Scientist: The target is the BRCT domain of DNA ligase from Campylobacter curvus, and the binder is a nanobody.

Target sequence: ITQNAFSGKSVVITGTLSRPRDEIKAELEGYGAKVVGSVSKKTDFVLAGSNAGSKLQKAVELGVRVIDEGEFERLKLEI

Starting nanobody: EVQLVESGGGLVQAGGSLRLSCVASGINISTNVMAWYRQPPGNERDWVATIWGDYIDYADSVKGRFTVSRDNAKNTLYLQMNSLEPEDTATYYCWDNRNQIWGQGTLVTVSS

This is the structural model for those sequences.
């Protein structure tokens, strides 16, 4: 049984990240996450880099949890 | 335990200023998305301002009048409110996105 912080989760990626966005998206999808383009109340979290803009603000308005790259890397280690 | 405690509210005349404080414990505010919200009497809670690292944003209704800031050494978030008007009357809440927790609120009343 594969249990991890990402499986079955809806995730938005925004802002400038330290690694290519496509690489991070592929990692998330490999862990069973669904990477979507828009933040909604059903979004489980937003992975935000620098200059995250309107998607970060939308997450705040909707109460959606925001994590940075550091927390993403930490959660991966728990898999 | 994680706590947010707001203070600094009170009665102020229109055109006046107040500075609200939100003292955090059990979390590090410098790394979390933090926000101020307000709830006018009889209305829904409205977003006011967001701060995350160097990112800061404000609701259109308060831009130019309100300034959010933080003091990392005191683990305290501030909201400086200038040019207050009666429509700014509300209970103001501090919010921590990571833990999804609210403070108890501090009441600001702006009289004309």
């Amino acid at each position: 049984i594969t249990q991890n912080a990402f499986s079955g989760k809806s995730v938005v990626i925004t802002g400038t990240l330290s690694r290519p966005r496509d690489e991070i998206k592929a990692e998330l999808e490999g862990y069973g996450a669904k990477v979507v383009g828009s933040v909604s109340k059903k979004t489980d979290f937003v992975l935000a880099g620098s200059n995250a803009g309107s998607k970060l603000q939308k997450a705040v308005e909707l109460g959606v949890r925001v994590i940075d790259e550091g927390e993403f890397e930490r959660l991966k280690l728990e898999i | 335990e994680v706590q947010l405690v707001e203070s600094g509210g009170g009665l102020v005349q229109a055109g006046g200023s107040l500075r609200l404080s939100c003292v955090a414990s059990g979390i590090n505010i410098s790394t979390n998305v933090m926000a101020w919200y307000r709830q006018p009497p009889g209305n829904e809670r409205d977003w006011v301002a967001t701060i995350w690292g160097d990112y800061i944003d404000y609701a259109d209704s308060v831009k130019g009048r309100f300034t959010v800031s933080r003091d990392n050494a005191k683990n305290t978030l501030y909201l400086q409110m200038n040019s207050l008007e009666p429509e700014d009357t509300a209970t103001y809440y501090c919010w921590d996105n990571r833990n999804q927790i609210w403070g108890q609120g501090t009441l600001v009343t702006v009289s004309s």

Where does it sit?

Colleague: On the target's stretch from Gly63 to Asp68, beside Ala48 in a strand and the helical residues Leu56, Val60 and Glu71. Nanobody numbering is sequential, not an antibody scheme. Every structure here, and every gain, loss or tie, is estimated by computation rather than measured.

Scientist: Take the starting nanobody as the reference. What about Asn97 to Tyr with Gln100 to Trp, in CDR3?

Colleague: Asn97 hydrogen-bonds to the target backbone at Val64 and Val66, and Gln100 does so at Gly63. Predicted affinity falls sharply, and the mutant has no reliable placement. Bulky rings probably cannot replace amides against exposed backbone, though either mutation could be responsible.

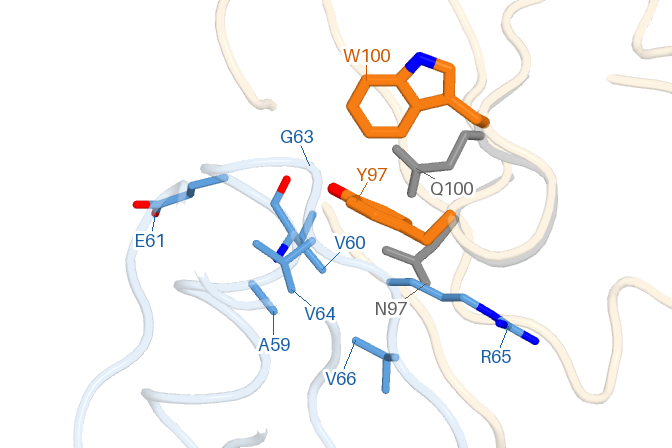
Asn97 to Tyr and Gln100 to Trp are overlaid on the earlier pose near Gly63 to Val66, with old side chains gray, new ones orange and target residues blue. The close-ups each come from a single predicted structure, whose polar contacts are dashed; some don't hold up in repeat predictions, and the text doesn't count them.

Scientist: And Val33 to Phe with Asn97 to Ile?

Colleague: Val33, in CDR1, rests on the target's Val66, beside Asn97's backbone bonds. This mutant scores far below the reference, with an uncertain pose. Isoleucine's side chain cannot hydrogen-bond, which may explain it, but phenylalanine could also crowd the site.

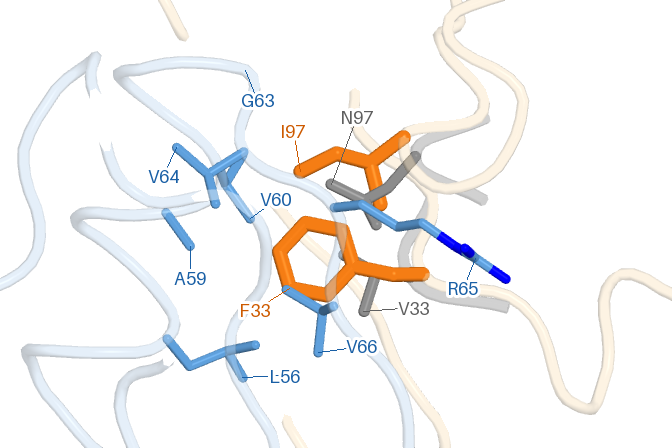
Val33 to Phe and Asn97 to Ile are overlaid on the earlier pose near the target's Val60, Val64 and Val66.

Scientist: Suppose we combine Thr50 to Ala, Tyr55 to Lys and Arg98 to Leu.

Colleague: In CDR2, Thr50 hydrogen-bonds to the target's Gln57 and Tyr55 lies against Leu56. In CDR3, Arg98 forms a salt bridge with Glu71. The predicted effect is negative. Ala50 meets Val60, Lys55 finds no lasting partner, and Leu98 touches Glu71 while its backbone bonds to Arg65. Losing the polar side-chain interactions may outweigh these gains.

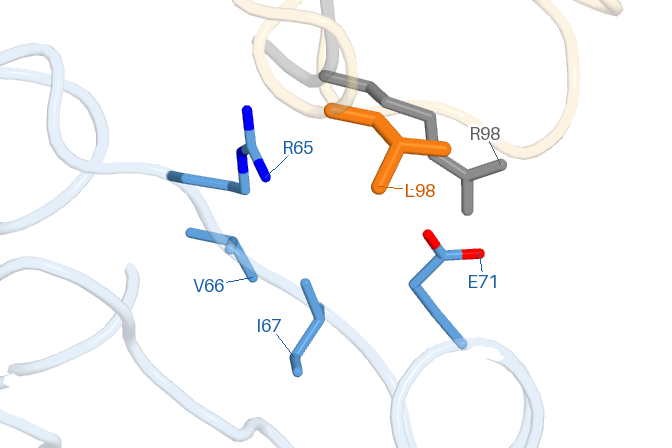
Arg98 to Leu is shown beside the target's Arg65, Ile67 and Glu71.

Scientist: What happens with Val33 to Thr and Trp52 to Leu?

Colleague: Val33 touches the target's Val66, while Trp52 in CDR2 spans Ala48, Leu56 and Asp68. Predicted affinity decreases greatly, and no dependable pose emerges. Leucine offers less surface, and threonine brings a hydroxyl to a hydrophobic contact, so both are suspects.

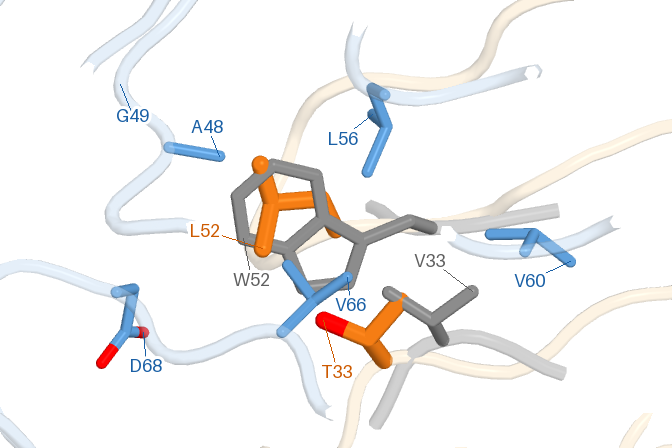
Val33 to Thr and Trp52 to Leu appear with the target's Ala48, Leu56, Val66 and Asp68.

Scientist: How does Trp52 to Ile do alone?

Colleague: It replaces that same broad contact and is expected to hurt badly. The mutant's position is again unresolved. Hydrophobicity alone seems insufficient here, and the large, flat indole is probably what covers the patch.

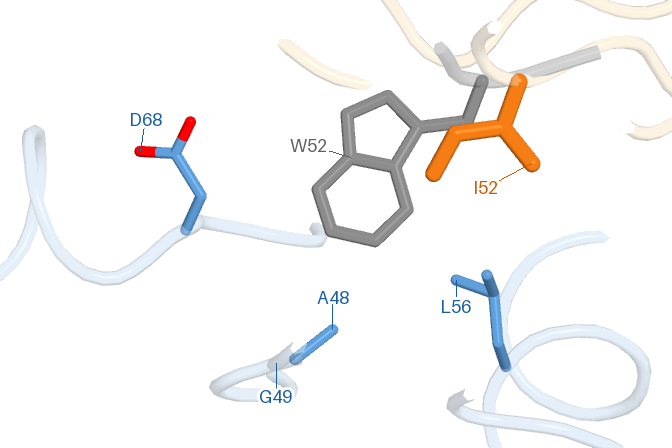
Trp52 to Ile is drawn near the target's Ala48, Leu56 and Asp68.

Scientist: And Arg98 to Thr?

Colleague: Arg98 both leans on the target's Glu71 and pairs with its charge. Predicted affinity falls. Thr98 bonds to Arg65 through its backbone, and framework Trp47 gains contact with Glu61, but threonine appears too short to engage Glu71.

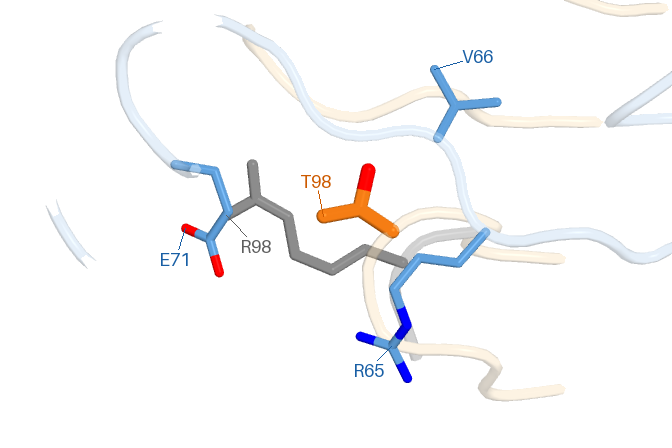
Arg98 to Thr is shown with the target's Arg65, Val66 and Glu71.

Scientist: Consider Asp57 to Arg, Arg98 to Gly and Gln100 to Arg.

Colleague: The nanobody's Asp57, in CDR2, only grazes the target's Gln57. Arg98 pairs with Glu71, and Gln100 bonds to Gly63's backbone. The mutant scores below the reference and cannot be placed with confidence. Glycine forfeits the salt bridge, and Arg100 might repel the target's Arg65, but these effects cannot be separated.

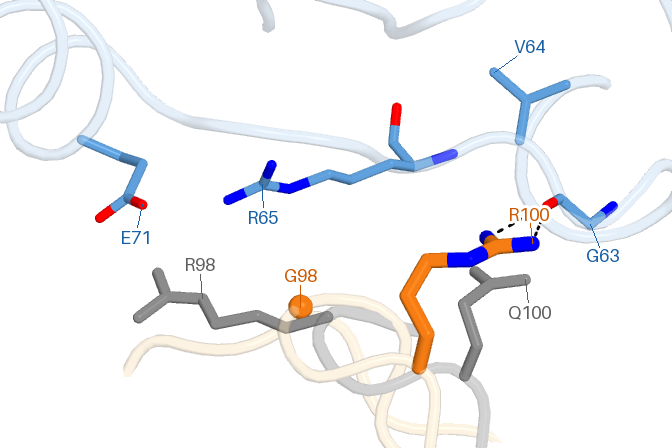
Arg98 to Gly and Gln100 to Arg appear near the target's Gly63, Arg65 and Glu71.

Scientist: What of Val33 to Ile with Thr50 to Pro?

Colleague: Val33 contacts the target's Val66, and Thr50 bonds to Gln57. Together the mutations are expected to hurt, and the pose is uncertain. Proline lacks the hydroxyl and may distort the nanobody's strand, so this says little about isoleucine.

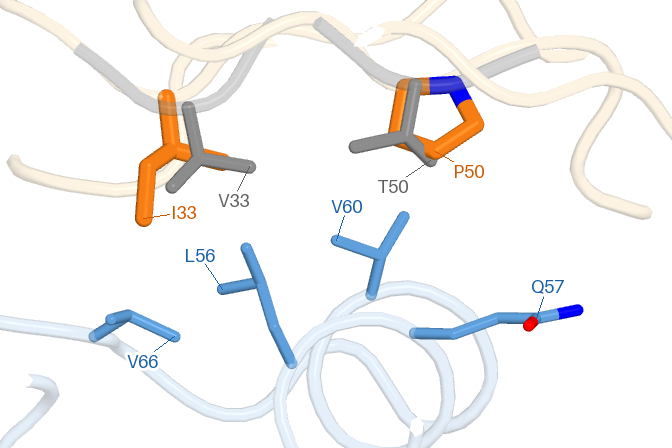
Val33 to Ile and Thr50 to Pro are drawn with the target's Gln57, Val60 and Val66.

Scientist: How about Tyr55 to Arg with Arg98 to Gly?

Colleague: Tyr55 covers the target's Leu56, and Arg98 reaches Glu71. Predicted affinity decreases, without a trustworthy pose. Moving the positive charge from an acidic partner to a hydrophobic one is plausibly a poor trade.

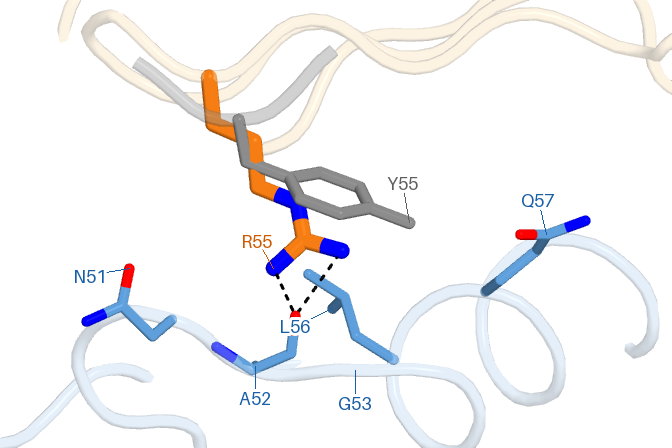
Tyr55 to Arg is shown near the target's Asn51, Leu56 and Gln57.

Scientist: And Val33 to Met with Arg98 to Tyr?

Colleague: The old contacts are again with the target's Val66 and Glu71, respectively. This mutant scores above the reference and replaces it. Met33 reaches both Val60 and Val66. Tyr98 lies against Ile67 and Glu71, hydrogen-bonds to Glu71, and bonds to Arg65 through its backbone. Nearby, the nanobody's Trp47 gains Val60 and Glu61, Trp52 trades Leu56 for Val66, and Trp95 leaves Val60. Broader hydrophobic coverage probably compensates for the salt bridge, though neither mutation can claim the credit alone.

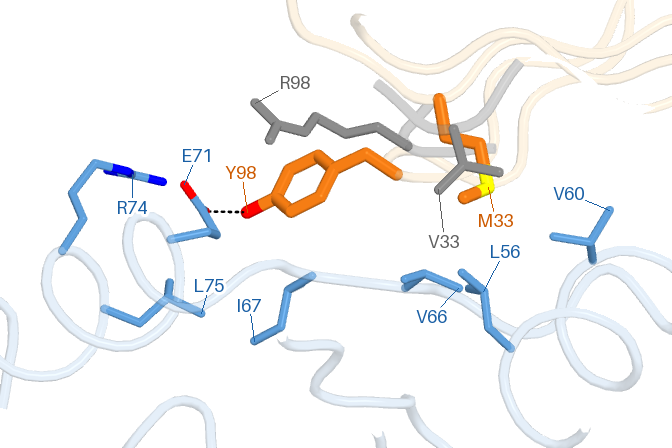
Val33 to Met and Arg98 to Tyr appear with the target's Val60, Val66, Ile67 and Glu71.

Scientist: With those carried forward, what does Thr50 to Phe do?

Colleague: Thr50 now rests on the target's Val60. The predicted effect is negative. Phe50 touches Leu56 as well as Val60, and the nanobody's Met33 and Trp52 also reach Leu56. These added contacts do not explain the loss.

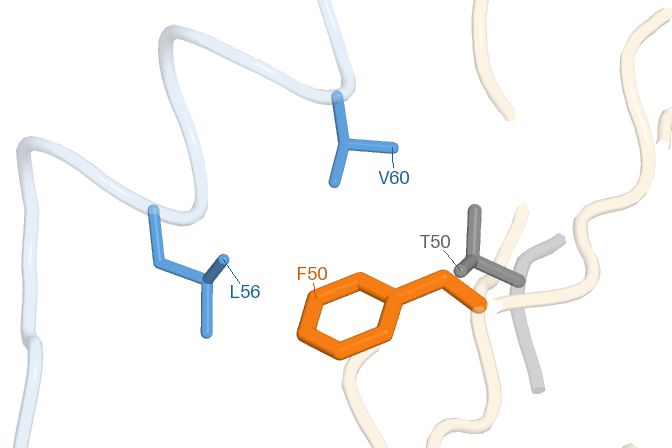
Thr50 to Phe is drawn beside the target's Leu56 and Val60.

Scientist: And Tyr98 to Asn?

Colleague: Tyr98 engages the target's Arg65, Ile67 and Glu71. Predicted affinity falls steeply. Asn98 merely brushes Arg65 and Glu71, while Asn97 loses its bond to Val64 and Gln100 its bond to Gly63. The ring may therefore steady the surrounding CDR3 against the target.

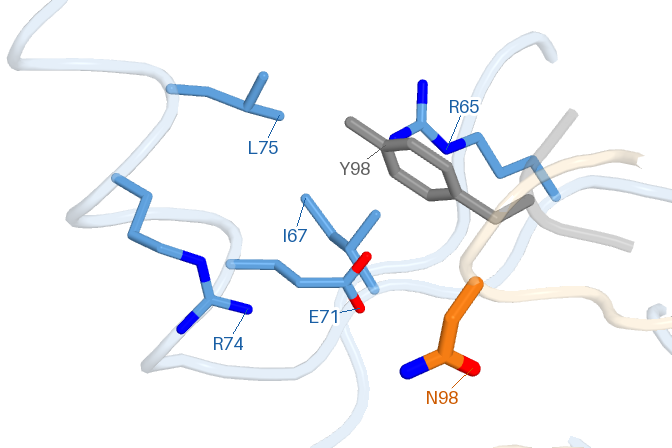
Tyr98 to Asn is shown with the target's Arg65, Ile67 and Glu71.

Scientist: What about Trp95 to Phe?

Colleague: In the reference, this CDR3 tryptophan only skims the target's Gly63. Predicted affinity increases, making this mutant the reference. Phe95 settles against Gly63, although Trp52 loses Ala48. Glycine leaves its backbone exposed, and the smaller ring may fit there more closely.

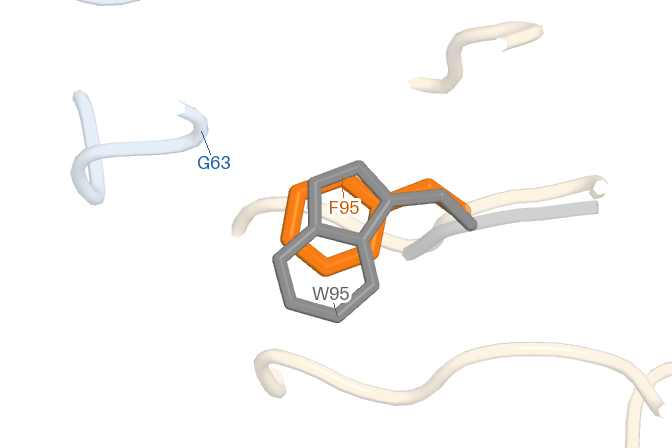
Trp95 to Phe appears beside the target's Gly63.

Scientist: From there, take Asn32 to Tyr, Thr50 to Phe and Tyr55 to Leu.

Colleague: Asn32, in CDR1, has no persistent target contact, Thr50 now just grazes the target's Val60, and Tyr55 lies on Leu56. The combination is expected to help and becomes the reference. Phe50 sits against Val60, Trp52 regains Ala48, and Tyr32 and Leu55 lightly touch Glu71 and Leu56, respectively. Since Thr50 to Phe alone scores lower in the Trp95 background, either it depends on its neighbors or the other mutations outweigh it.

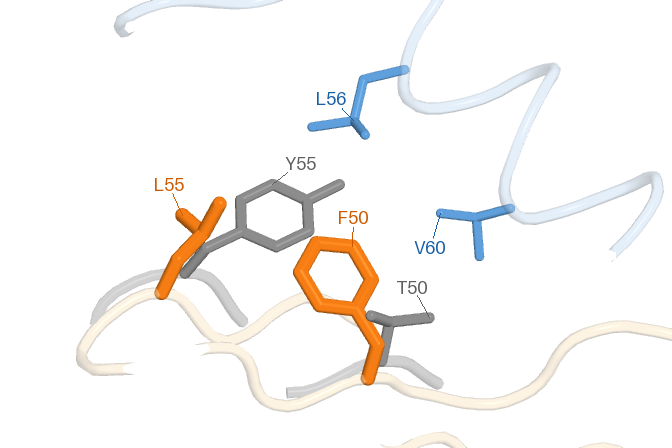
Thr50 to Phe and Tyr55 to Leu are drawn with the target's Leu56 and Val60.

Scientist: And Phe95 to Ile?

Colleague: Phe95 rests on the target's Gly63. The mutant scores below the reference, and Ile95 keeps no stable target contact. A branched side chain probably cannot reproduce the ring's flat fit.

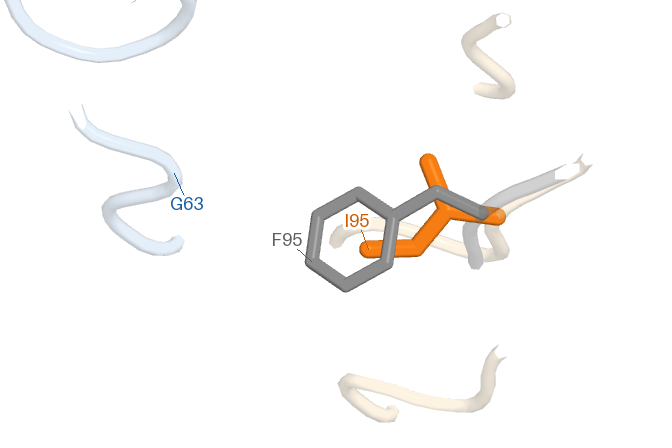
Phe95 to Ile is shown near the target's Gly63.

Scientist: What does Tyr98 to Glu do?

Colleague: Tyr98 lies along the target's Arg65, Ile67 and Glu71, hydrogen-bonding to Arg65 and Glu71. Predicted affinity decreases. Glu98 forms a salt bridge with Arg65, but loses Ile67 and sits close to the like-charged Glu71. Repulsion and lost packing likely outweigh the new pairing.

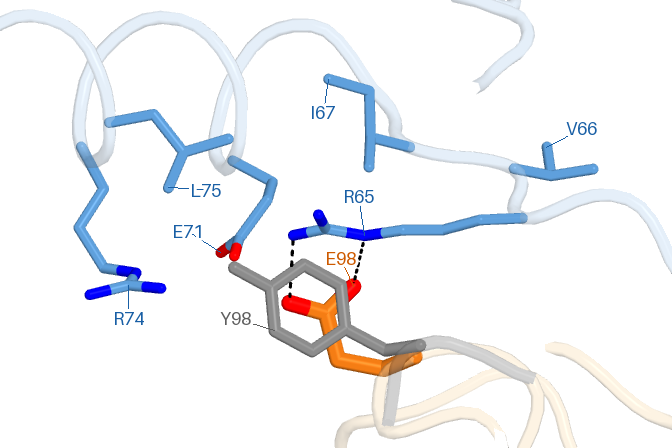
Tyr98 to Glu appears with the target's Arg65, Ile67 and Glu71.

Scientist: Which design comes out best overall?

Colleague: The one carrying Tyr32, Met33, Phe50, Leu55, Phe95 and Tyr98. Its predicted affinity is far above the starting nanobody's, and its interface is modelled with confidence.

Its sequence: EVQLVESGGGLVQAGGSLRLSCVASGINISTYMMAWYRQPPGNERDWVAFIWGDLIDYADSVKGRFTVSRDNAKNTLYLQMNSLEPEDTATYYCFDNYNQIWGQGTLVTVSS

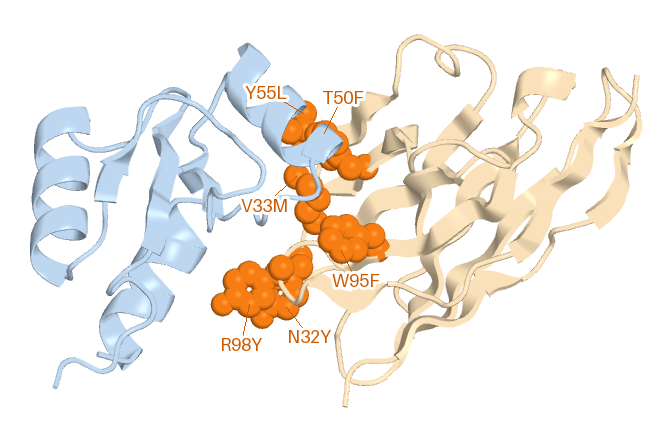
The final complex shows the target in pale blue and the nanobody in pale orange, with side chains that differ from the start as orange spheres.

Scientist: So what does this target want from a binder?

Colleague: The predictions favor hydrogen bonds to its exposed backbone, surrounded by well-fitted hydrophobic side chains. The nanobody's Asn97 and Gln100 bond to the target's Gly63, Val64 and Val66, and framework Tyr37 bonds to Val60. The amides look worth keeping, although they are only replaced alongside other mutations.

The clearest preferences are aromatic: Trp52 over the target's Ala48 and Val66 to Asp68, Phe95 against Gly63, and Tyr98 covering Ile67 while bonding to Glu71. Met33, Trp47 and Phe50 enclose the target's Val60, though their individual benefits are unproven.

The predictions argue against smaller aliphatic residues at nanobody position 52, isoleucine at 95, and short or acidic side chains at 98. More tentatively, they disfavor positive charge at 55 and proline at 50. Extra contacts or a new salt bridge do not by themselves ensure higher predicted affinity.